# Mutating a minibinder against a YcgL domain-containing protein

The starting design is an 86-residue minibinder that rests its first and third helices against a YcgL domain-containing protein from Gammaproteobacteria. All structures and binding outcomes here come from computer prediction, not measurement.

Target sequence: MNCYVYKGAKKDDYYLFLPDEFEESAPPAALPEVILQLLGELSLVVEVELTADRKLPQADVSQVIGDIQSQGFYLQMPKKDMRAEEAQYFN

Starting binder: SLAALYAARRLILRMADFIVRNVERMTNREVRRALRPLRRAIRRAMRRFRHSDHPNFHRLLEAILETVEERVEERNRRRRRSGRNN

Structure prediction before any mutation:
Amino acid sequence: MNCYVYKGAKKDDYYLFLPDEFEESAPPAALPEVILQLLGELSLVVEVELTADRKLPQADVSQVIGDIQSQGFYLQMPKKDMRAEEAQYFN
Amino acid sequence: SLAALYAARRLILRMADFIVRNVERMTNREVRRALRPLRRAIRRAMRRFRHSDHPNFHRLLEAILETVEERVEERNRRRRRSGRNN
Repeated sequence: MNCYVYKGAKKDDYYLFLPDEFEESAPPAALPEVILQLLGELSLVVEVELTADRKLPQADVSQVIGDIQSQGFYLQMPKKDMRAEEAQYFN
Repeated sequence: SLAALYAARRLILRMADFIVRNVERMTNREVRRALRPLRRAIRRAMRRFRHSDHPNFHRLLEAILETVEERVEERNRRRRRSGRNN
């Protein structure tokens, strides 16, 4: 599956994954206006191919594909500082 | 279940989408009547899925509500500017 990754002007670490290029004059019908309002003006960051074995830094590819197929987009939101906490391990 | 979580997310997104698309031509009463069920659906989903291992679910619902309320506030400010020159 090919995928277009966008960044929104209002949120620095949010990324919007779409199956087709975003056209501001003709937004996808499946993309809710509330999501566009949340993100602000979209800028294309990268085009990626999602395969079952593709690794993503902050997401499971199957979840991304599932969201795109079920609702027409996937929204990646930044983790709070929770990623620093696997260090709770042993001394 | 995961299917139930996705159904709740979809419903809330559709409710929020309707408000954002229509808020400029809604009366103040219509806005209040649309916001009430949205807030209730979000609260209910947050309680129902409070132990979910889906970390972005709660943050997304909070962001949706915040975005809708912000849009309503922008609408209210525009109505004061455009129509209220006291």

On binder helix 1, Leu13, Ala16, Asp17, Val20 and Arg21 cover target residues Pro32 to Ile35, while Arg9 forms a salt bridge with target Asp67. On helix 3, Asn56, Arg59 and Leu60 gather around target Met77, and Ala63, Thr67 and Arg71 lie along the target helix bearing Val34, Gln37 and Leu38.

Every mutation is made in the binder. Each mutant is compared with the parent, the best design so far.

## Mutant 1

Problem: What does Glu62→Asp do on helix 3?

Solution: Predicted affinity is about the same, and the parent stays. Neither residue keeps a steady hold on the target, so shortening the side chain while keeping its charge probably matters little.

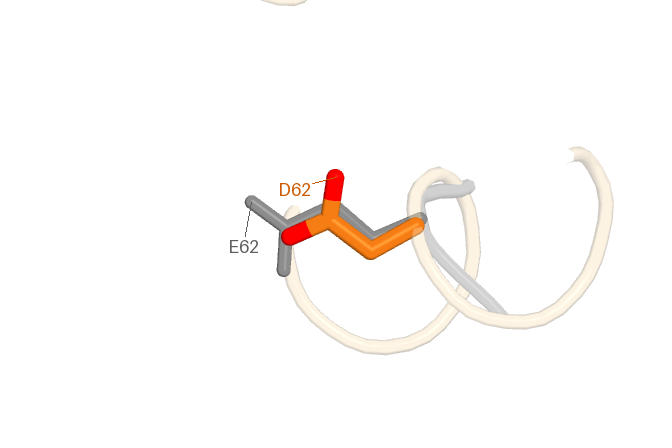
Glu62→Asp, with no target residue near enough to draw; close-ups show old side chains in gray, new ones in orange and target residues in blue. Each close-up shows one of several predicted models, with close polar atoms joined by dashes; the text follows the consensus of the predictions, so the two can differ.

## Mutant 2

Problem: How do Arg9→Asp and Leu13→His on helix 1 fare with Ala63→Pro on helix 3?

Solution: Predicted affinity is far lower, and no reliable pose emerges. The parent's three residues meet target Asp67, Ile35 and Leu38, respectively. Charge repulsion, lost hydrophobic packing or a proline-strained helix could each contribute.

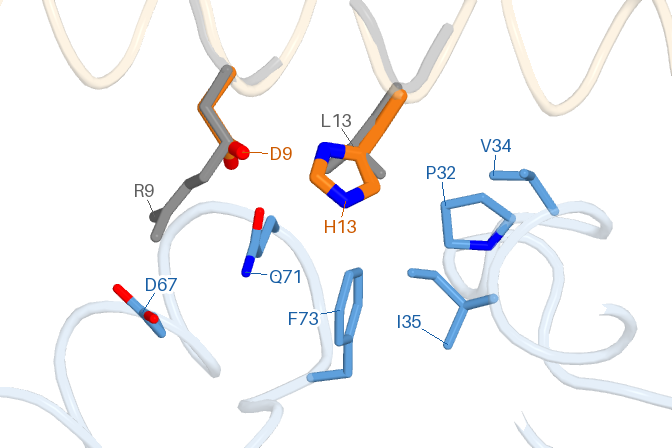
Arg9→Asp and Leu13→His, overlaid on the parent's pose, near target Ile35 and Asp67.

## Mutant 3

Problem: What follows from Arg59→Trp on helix 3?

Solution: The predicted effect is negative, and the binder's placement becomes uncertain. Arg59 lies against target Met77 and hydrogen-bonds to the Pro78 backbone, a combination that a rigid indole may be unable to reproduce.

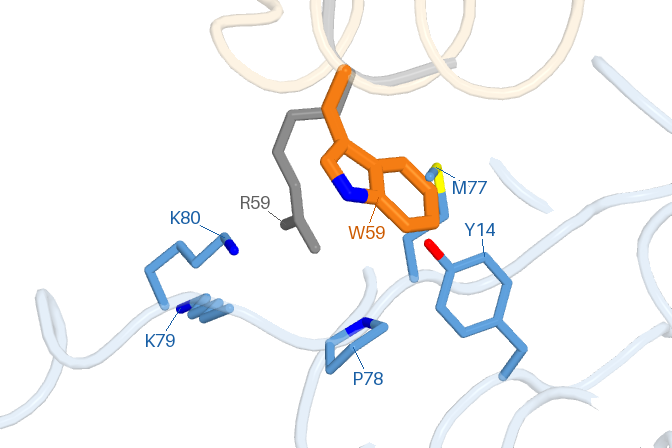
Arg59→Trp, overlaid on the parent's pose, near target Met77 and Pro78.

## Mutant 4

Problem: How does Leu13→Ala on helix 1 affect the design?

Solution: Predicted affinity is higher, making this the new parent. Leucine touches target Ile35, whereas alanine meets Pro32 in a shifted pose. Binder Arg9 loses its salt bridge, but Tyr6 now hydrogen-bonds to target Asp67 and packs against it and Ser70. The smaller side chain seems to let the helix settle differently.

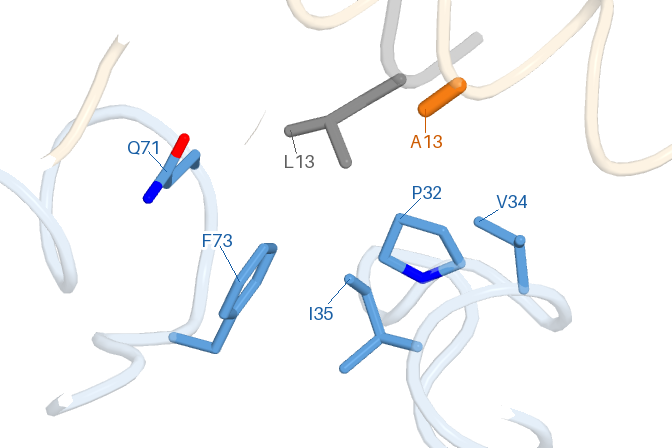
Leu13→Ala beside target Pro32, Val34 and Ile35.

## Mutant 5

Problem: What does His54→Tyr do in the loop before helix 3?

Solution: It lowers predicted affinity. Histidine hydrogen-bonds to target Asp67, while the longer tyrosine finds no lasting partner. Binder Asn56 also loses its contacts with target Tyr74, Leu75 and Met77, and the return of the Arg9 salt bridge apparently cannot compensate.

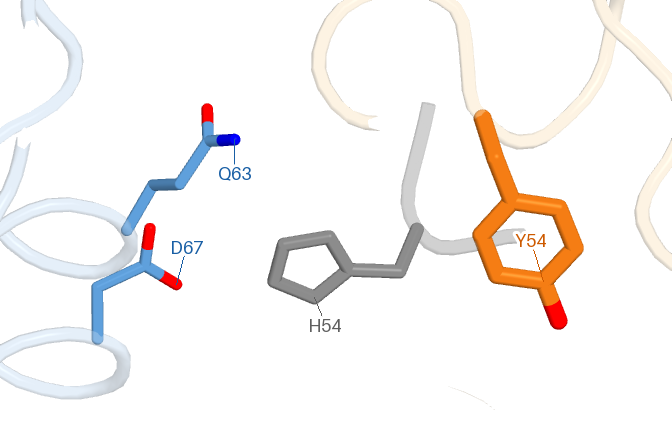
His54→Tyr near target Gln63 and Asp67.

## Mutant 6

Problem: How does Ala16→Val on helix 1 fare?

Solution: The predicted effect is strongly negative, leaving no dependable pose. Alanine's methyl group sits against target Val34, where there is probably too little room for a branched side chain.

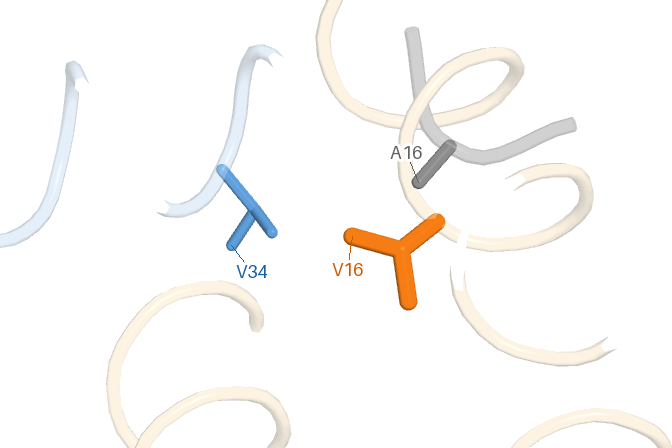
Ala16→Val beside target Val34.

## Mutant 7

Problem: What comes of Arg9→Ala on helix 1?

Solution: The predicted effect is positive, and this mutant becomes the parent. Arginine's hydrogen bond to target Gln71 and its packing against Gln71 and Phe73 disappear, while binder Arg71 gains contact with target Gln37. These contacts do not readily explain the improvement.

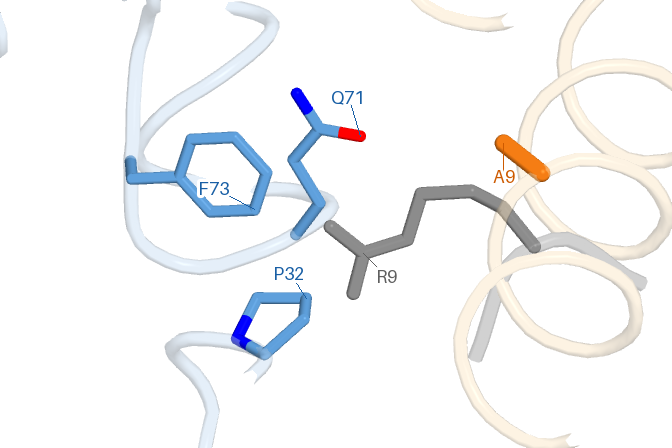
Arg9→Ala near target Gln71 and Phe73.

## Mutant 8

Problem: What happens when Asp17→Glu on helix 1 joins the loop mutations Asp53→Ser and His54→Tyr?

Solution: Predicted affinity falls sharply, with no trustworthy pose. In the parent, Asp17 hydrogen-bonds to the backbone of target Glu33 and Val34, His54 bonds to target Gln63 and Asp67, and Asp53 has no steady partner. Tyr54 is unfavorable alone, and the longer Glu17 may add to the cost.

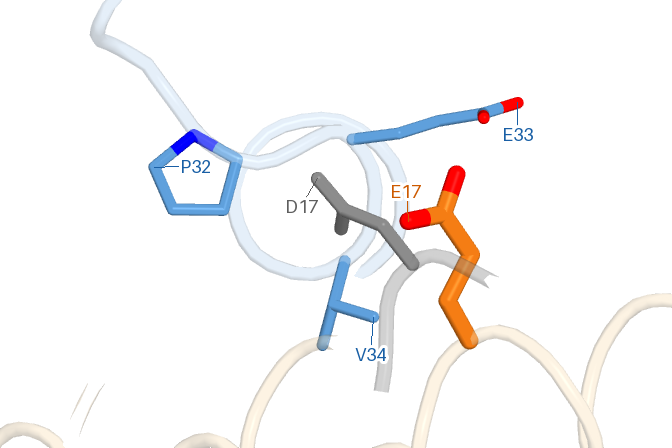
Asp17→Glu beside target Pro32, Glu33 and Val34.

## Mutant 9

Problem: What does Glu69→Lys do on helix 3?

Solution: The predicted effect is essentially neutral, so the parent is kept. Neither side chain engages the target consistently, which probably explains why a charge reversal is tolerated.

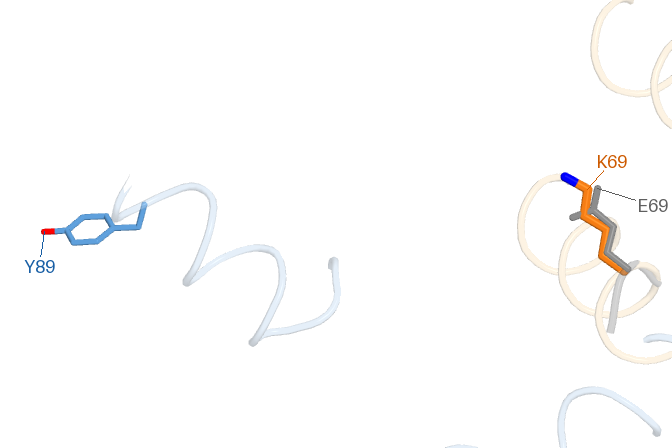
Glu69→Lys with target Tyr89.

## Mutant 10

Problem: How does Leu60→Phe on helix 3 affect the design?

Solution: Predicted affinity is much lower, and the pose is unresolved. Leucine only grazes target Ile35, Leu75 and Met77, but that need not mean there is space for an aromatic ring.

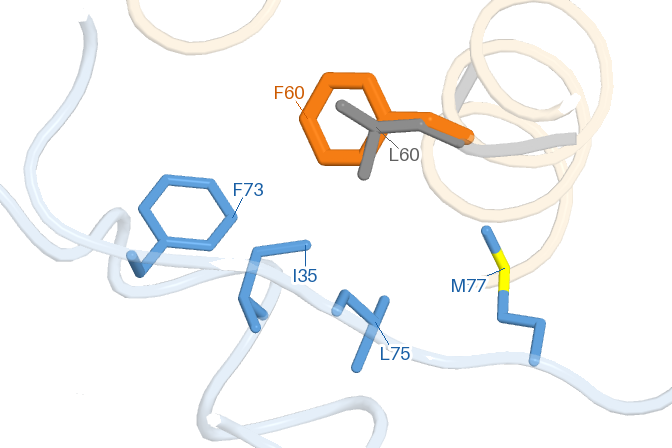
Leu60→Phe, overlaid on the parent's pose, among target Ile35, Phe73, Leu75 and Met77.

## Mutant 11

Problem: What follows from Arg21→Gln on helix 1?

Solution: Predicted affinity hardly changes, and the parent stays. Packing against target Glu33 gives way to a hydrogen bond with it, while binder Arg71 loses its packing against target Gln37. A neutral hydrogen-bond donor appears adequate here.

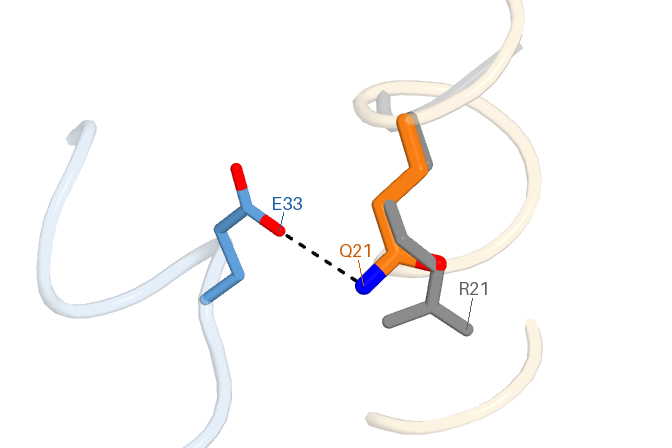
Arg21→Gln beside target Glu33.

## Mutant 12

Problem: How do Val20→Leu, Ile42→Val and Arg59→Lys, one on each helix, fare together?

Solution: The predicted effect is heavily negative. Val20 touches target Glu33, Val34 and Gln37, but leucine keeps only Val34. Lys59 merely brushes target Tyr14 and Pro78, without arginine's backbone bond or Met77 packing. Position 42 has no steady target contact either way. Binder Arg21, His54 and Thr67 also lose contacts, so even conservative swaps can together loosen the modelled interface.

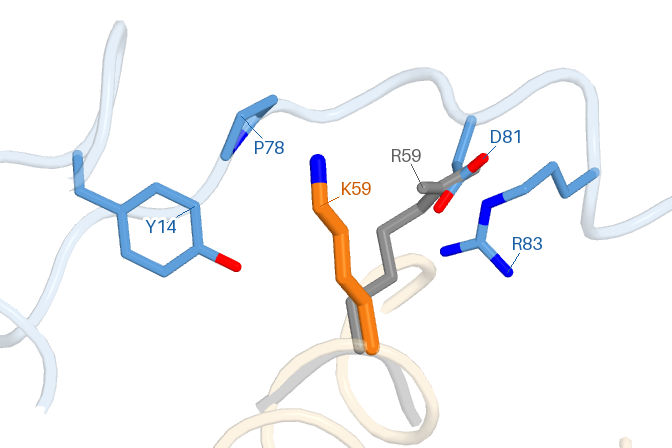
Arg59→Lys, with the parent overlaid on the mutant's pose, near target Tyr14 and Pro78.

## Mutant 13

Problem: What do Leu60→Ile, Ala63→Val and Ile64→Arg do on helix 3?

Solution: Predicted affinity drops steeply, and no convincing pose remains. The parent's Leu60 and Ala63 lightly touch a hydrophobic patch around target Met77, and Ile64 meets target Val34. Added branching or a charge against this surface could be responsible.

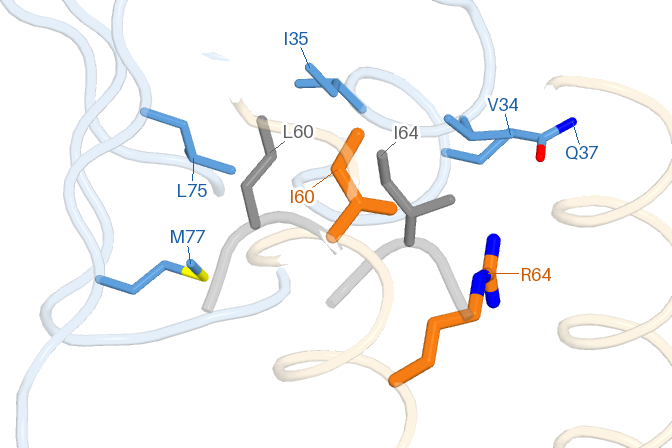
Leu60→Ile and Ile64→Arg near target Val34, Ile35, Leu75 and Met77.

## Mutant 14

Problem: What comes of Arg59→Phe on helix 3?

Solution: The predicted effect is strongly negative, with the binder's position left uncertain. Phenylalanine might pack against target Met77, but its side chain cannot replace arginine's hydrogen bond to the Pro78 backbone.

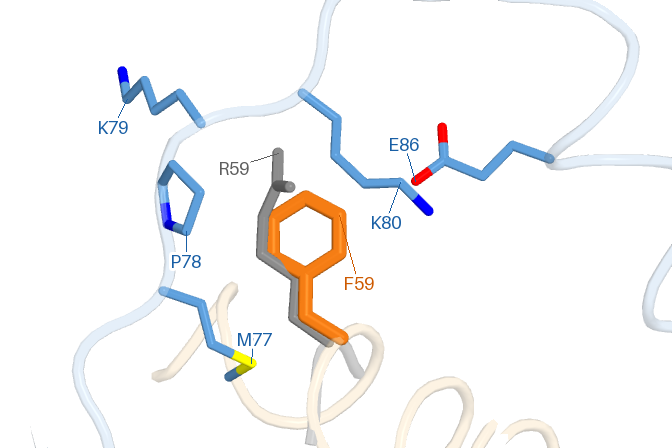
Arg59→Phe, overlaid on the parent's pose, near target Met77, Pro78 and Lys79.

## Mutant 15

Problem: How do Ala9→Gln and Asp17→Ser on helix 1 fare with Ile64→Tyr on helix 3?

Solution: Predicted affinity is higher, and all three pass into the new parent. Gln9 adds a hydrogen bond to target Gln71. Ser17 loses Pro32 packing but keeps the backbone bonds to target Glu33 and Val34, without placing a negative charge beside Glu33. Tyr64 covers target Ile35 as well as Val34. Binder Leu60 gains packing against target Leu75, while binder Arg71 loses a bond to Gln37. No single mutation can be credited.

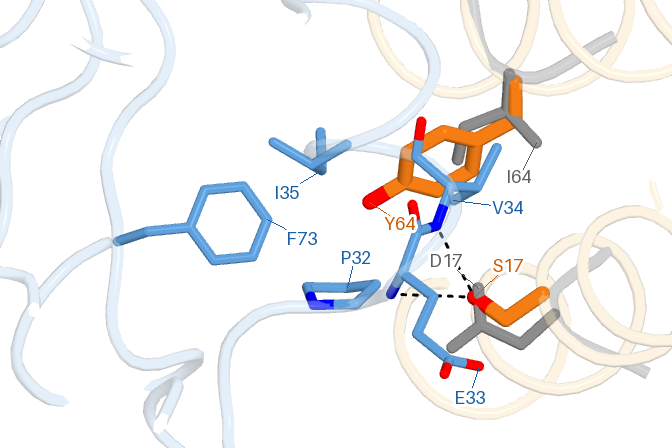
Asp17→Ser and Ile64→Tyr near target Glu33, Val34 and Ile35.

## Mutant 16

Problem: What happens with Ala13→Leu and Val23→Ala on helix 1 plus Ala63→Pro on helix 3?

Solution: The predicted effect is negative. Leu13 reaches beyond target Pro32 to Ile35 and Phe73, Pro63 makes only glancing contacts, and position 23 has no steady ones. Despite gains elsewhere, binder Arg10 and Arg59 lose backbone bonds to target Ser70 and Met77, respectively. Leucine's bulk or proline's helix distortion may outweigh the extra packing.

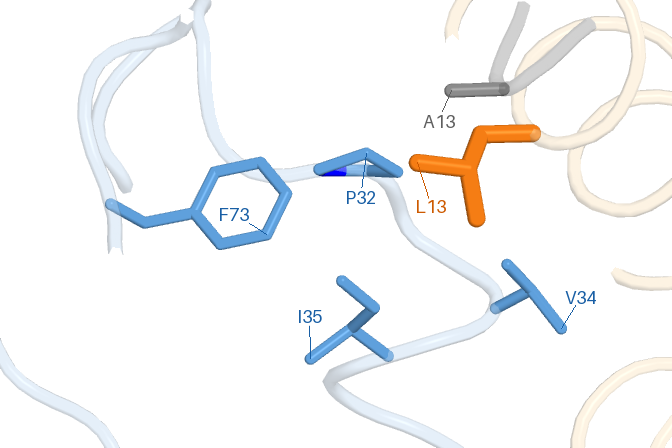
Ala13→Leu near target Pro32, Ile35 and Phe73.

## Mutant 17

Problem: What do Ala13→Glu and Arg21→Glu on helix 1 do alongside Arg59→Lys on helix 3?

Solution: Predicted affinity is far lower. Glu13 brings a charge against nonpolar target Pro32. Glu21 replaces a salt bridge to target Glu33 with neighboring like charges. Lys59 still touches target Met77 but loses the backbone bonds to Met77 and Pro78. Each is a plausible cost.

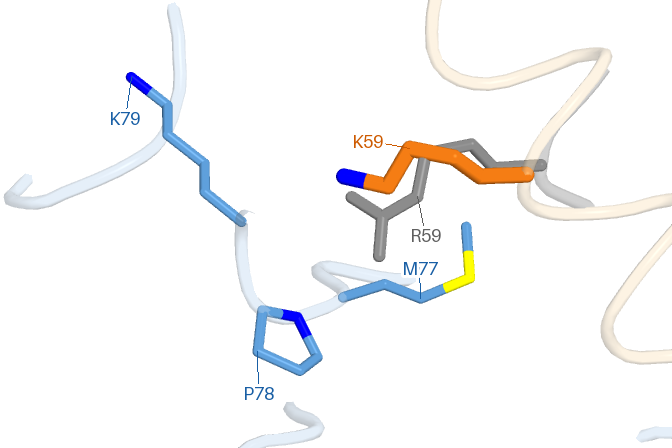
Arg59→Lys beside target Met77, Pro78 and Lys79.

## Mutant 18

Problem: How does Ala16→Leu on helix 1 affect the design?

Solution: Predicted affinity goes down. Although larger, leucine fails to maintain alanine's contact with target Val34. Together with the valine result, this suggests a close fit suited to a small residue.

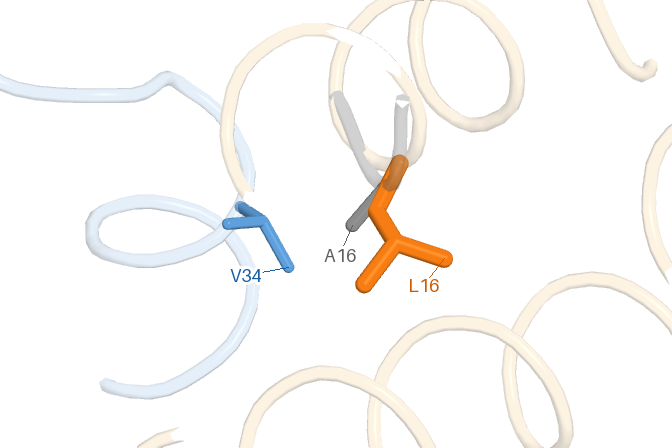
Ala16→Leu near target Val34.

## Mutant 19

Problem: What follows from Leu60→Ile on helix 3?

Solution: The predicted effect is negative. Leucine packs against target Phe73 and Leu75, whereas isoleucine keeps only Leu75, and binder Arg10 loses its bond to the target's Ser70 backbone. Both are hydrophobic, so shape probably makes the difference.

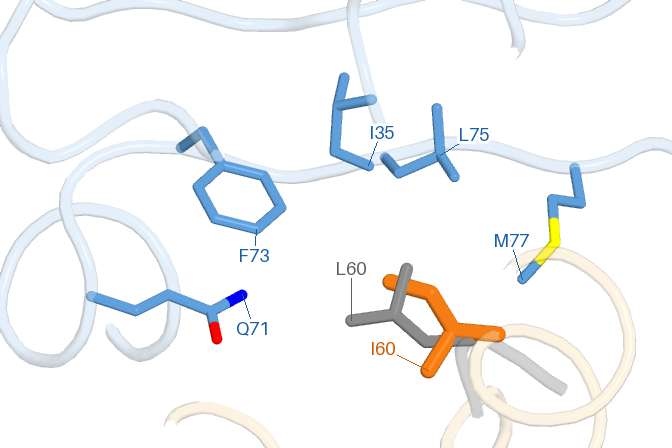
Leu60→Ile near target Phe73, Leu75 and Met77.

## What this target wants from a binder

The best design is mutant 15, which differs from the start by Arg9→Gln, Leu13→Ala, Asp17→Ser and Ile64→Tyr. Its interface is modelled with confidence, and its predicted affinity is far higher than the starting design's.

Final binder: SLAALYAAQRLIARMASFIVRNVERMTNREVRRALRPLRRAIRRAMRRFRHSDHPNFHRLLEAYLETVEERVEERNRRRRRSGRNN

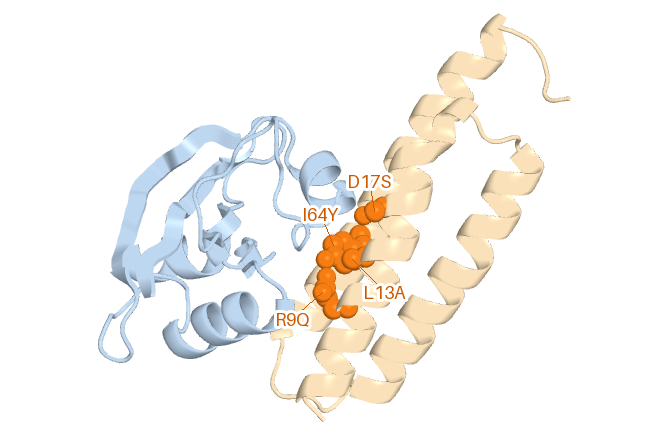
The final complex, with the target in pale blue, the binder in pale orange and side chains that differ from the start as orange spheres.

The predictions favor small residues at binder positions 13 and 16, where alanines meet target Pro32 and Val34. On helix 3, they favor leucine at 60 against target Phe73 and Leu75, with Tyr64 and Thr67 covering the target's hydrophobic Val34, Ile35 and Leu38.

Polar anchors surround this packing. Binder Arg59 bonds to the target backbone at Met77 and Pro78, Asn56 at Leu75, Arg10 at Ser70, and Ser17 at Glu33 and Val34. Binder Tyr6 and His54 bond to target Asp67, and Gln9 to Gln71. At position 21, arginine or glutamine suits target Glu33.

The predictions disfavor extra bulk at binder positions 13 and 16, tyrosine at 54, aromatic rings at 59, and phenylalanine or isoleucine at 60. Lysine at 59, acids at 9, 13 or 21, and proline at 63 also look best avoided, though they appear only in combined mutants.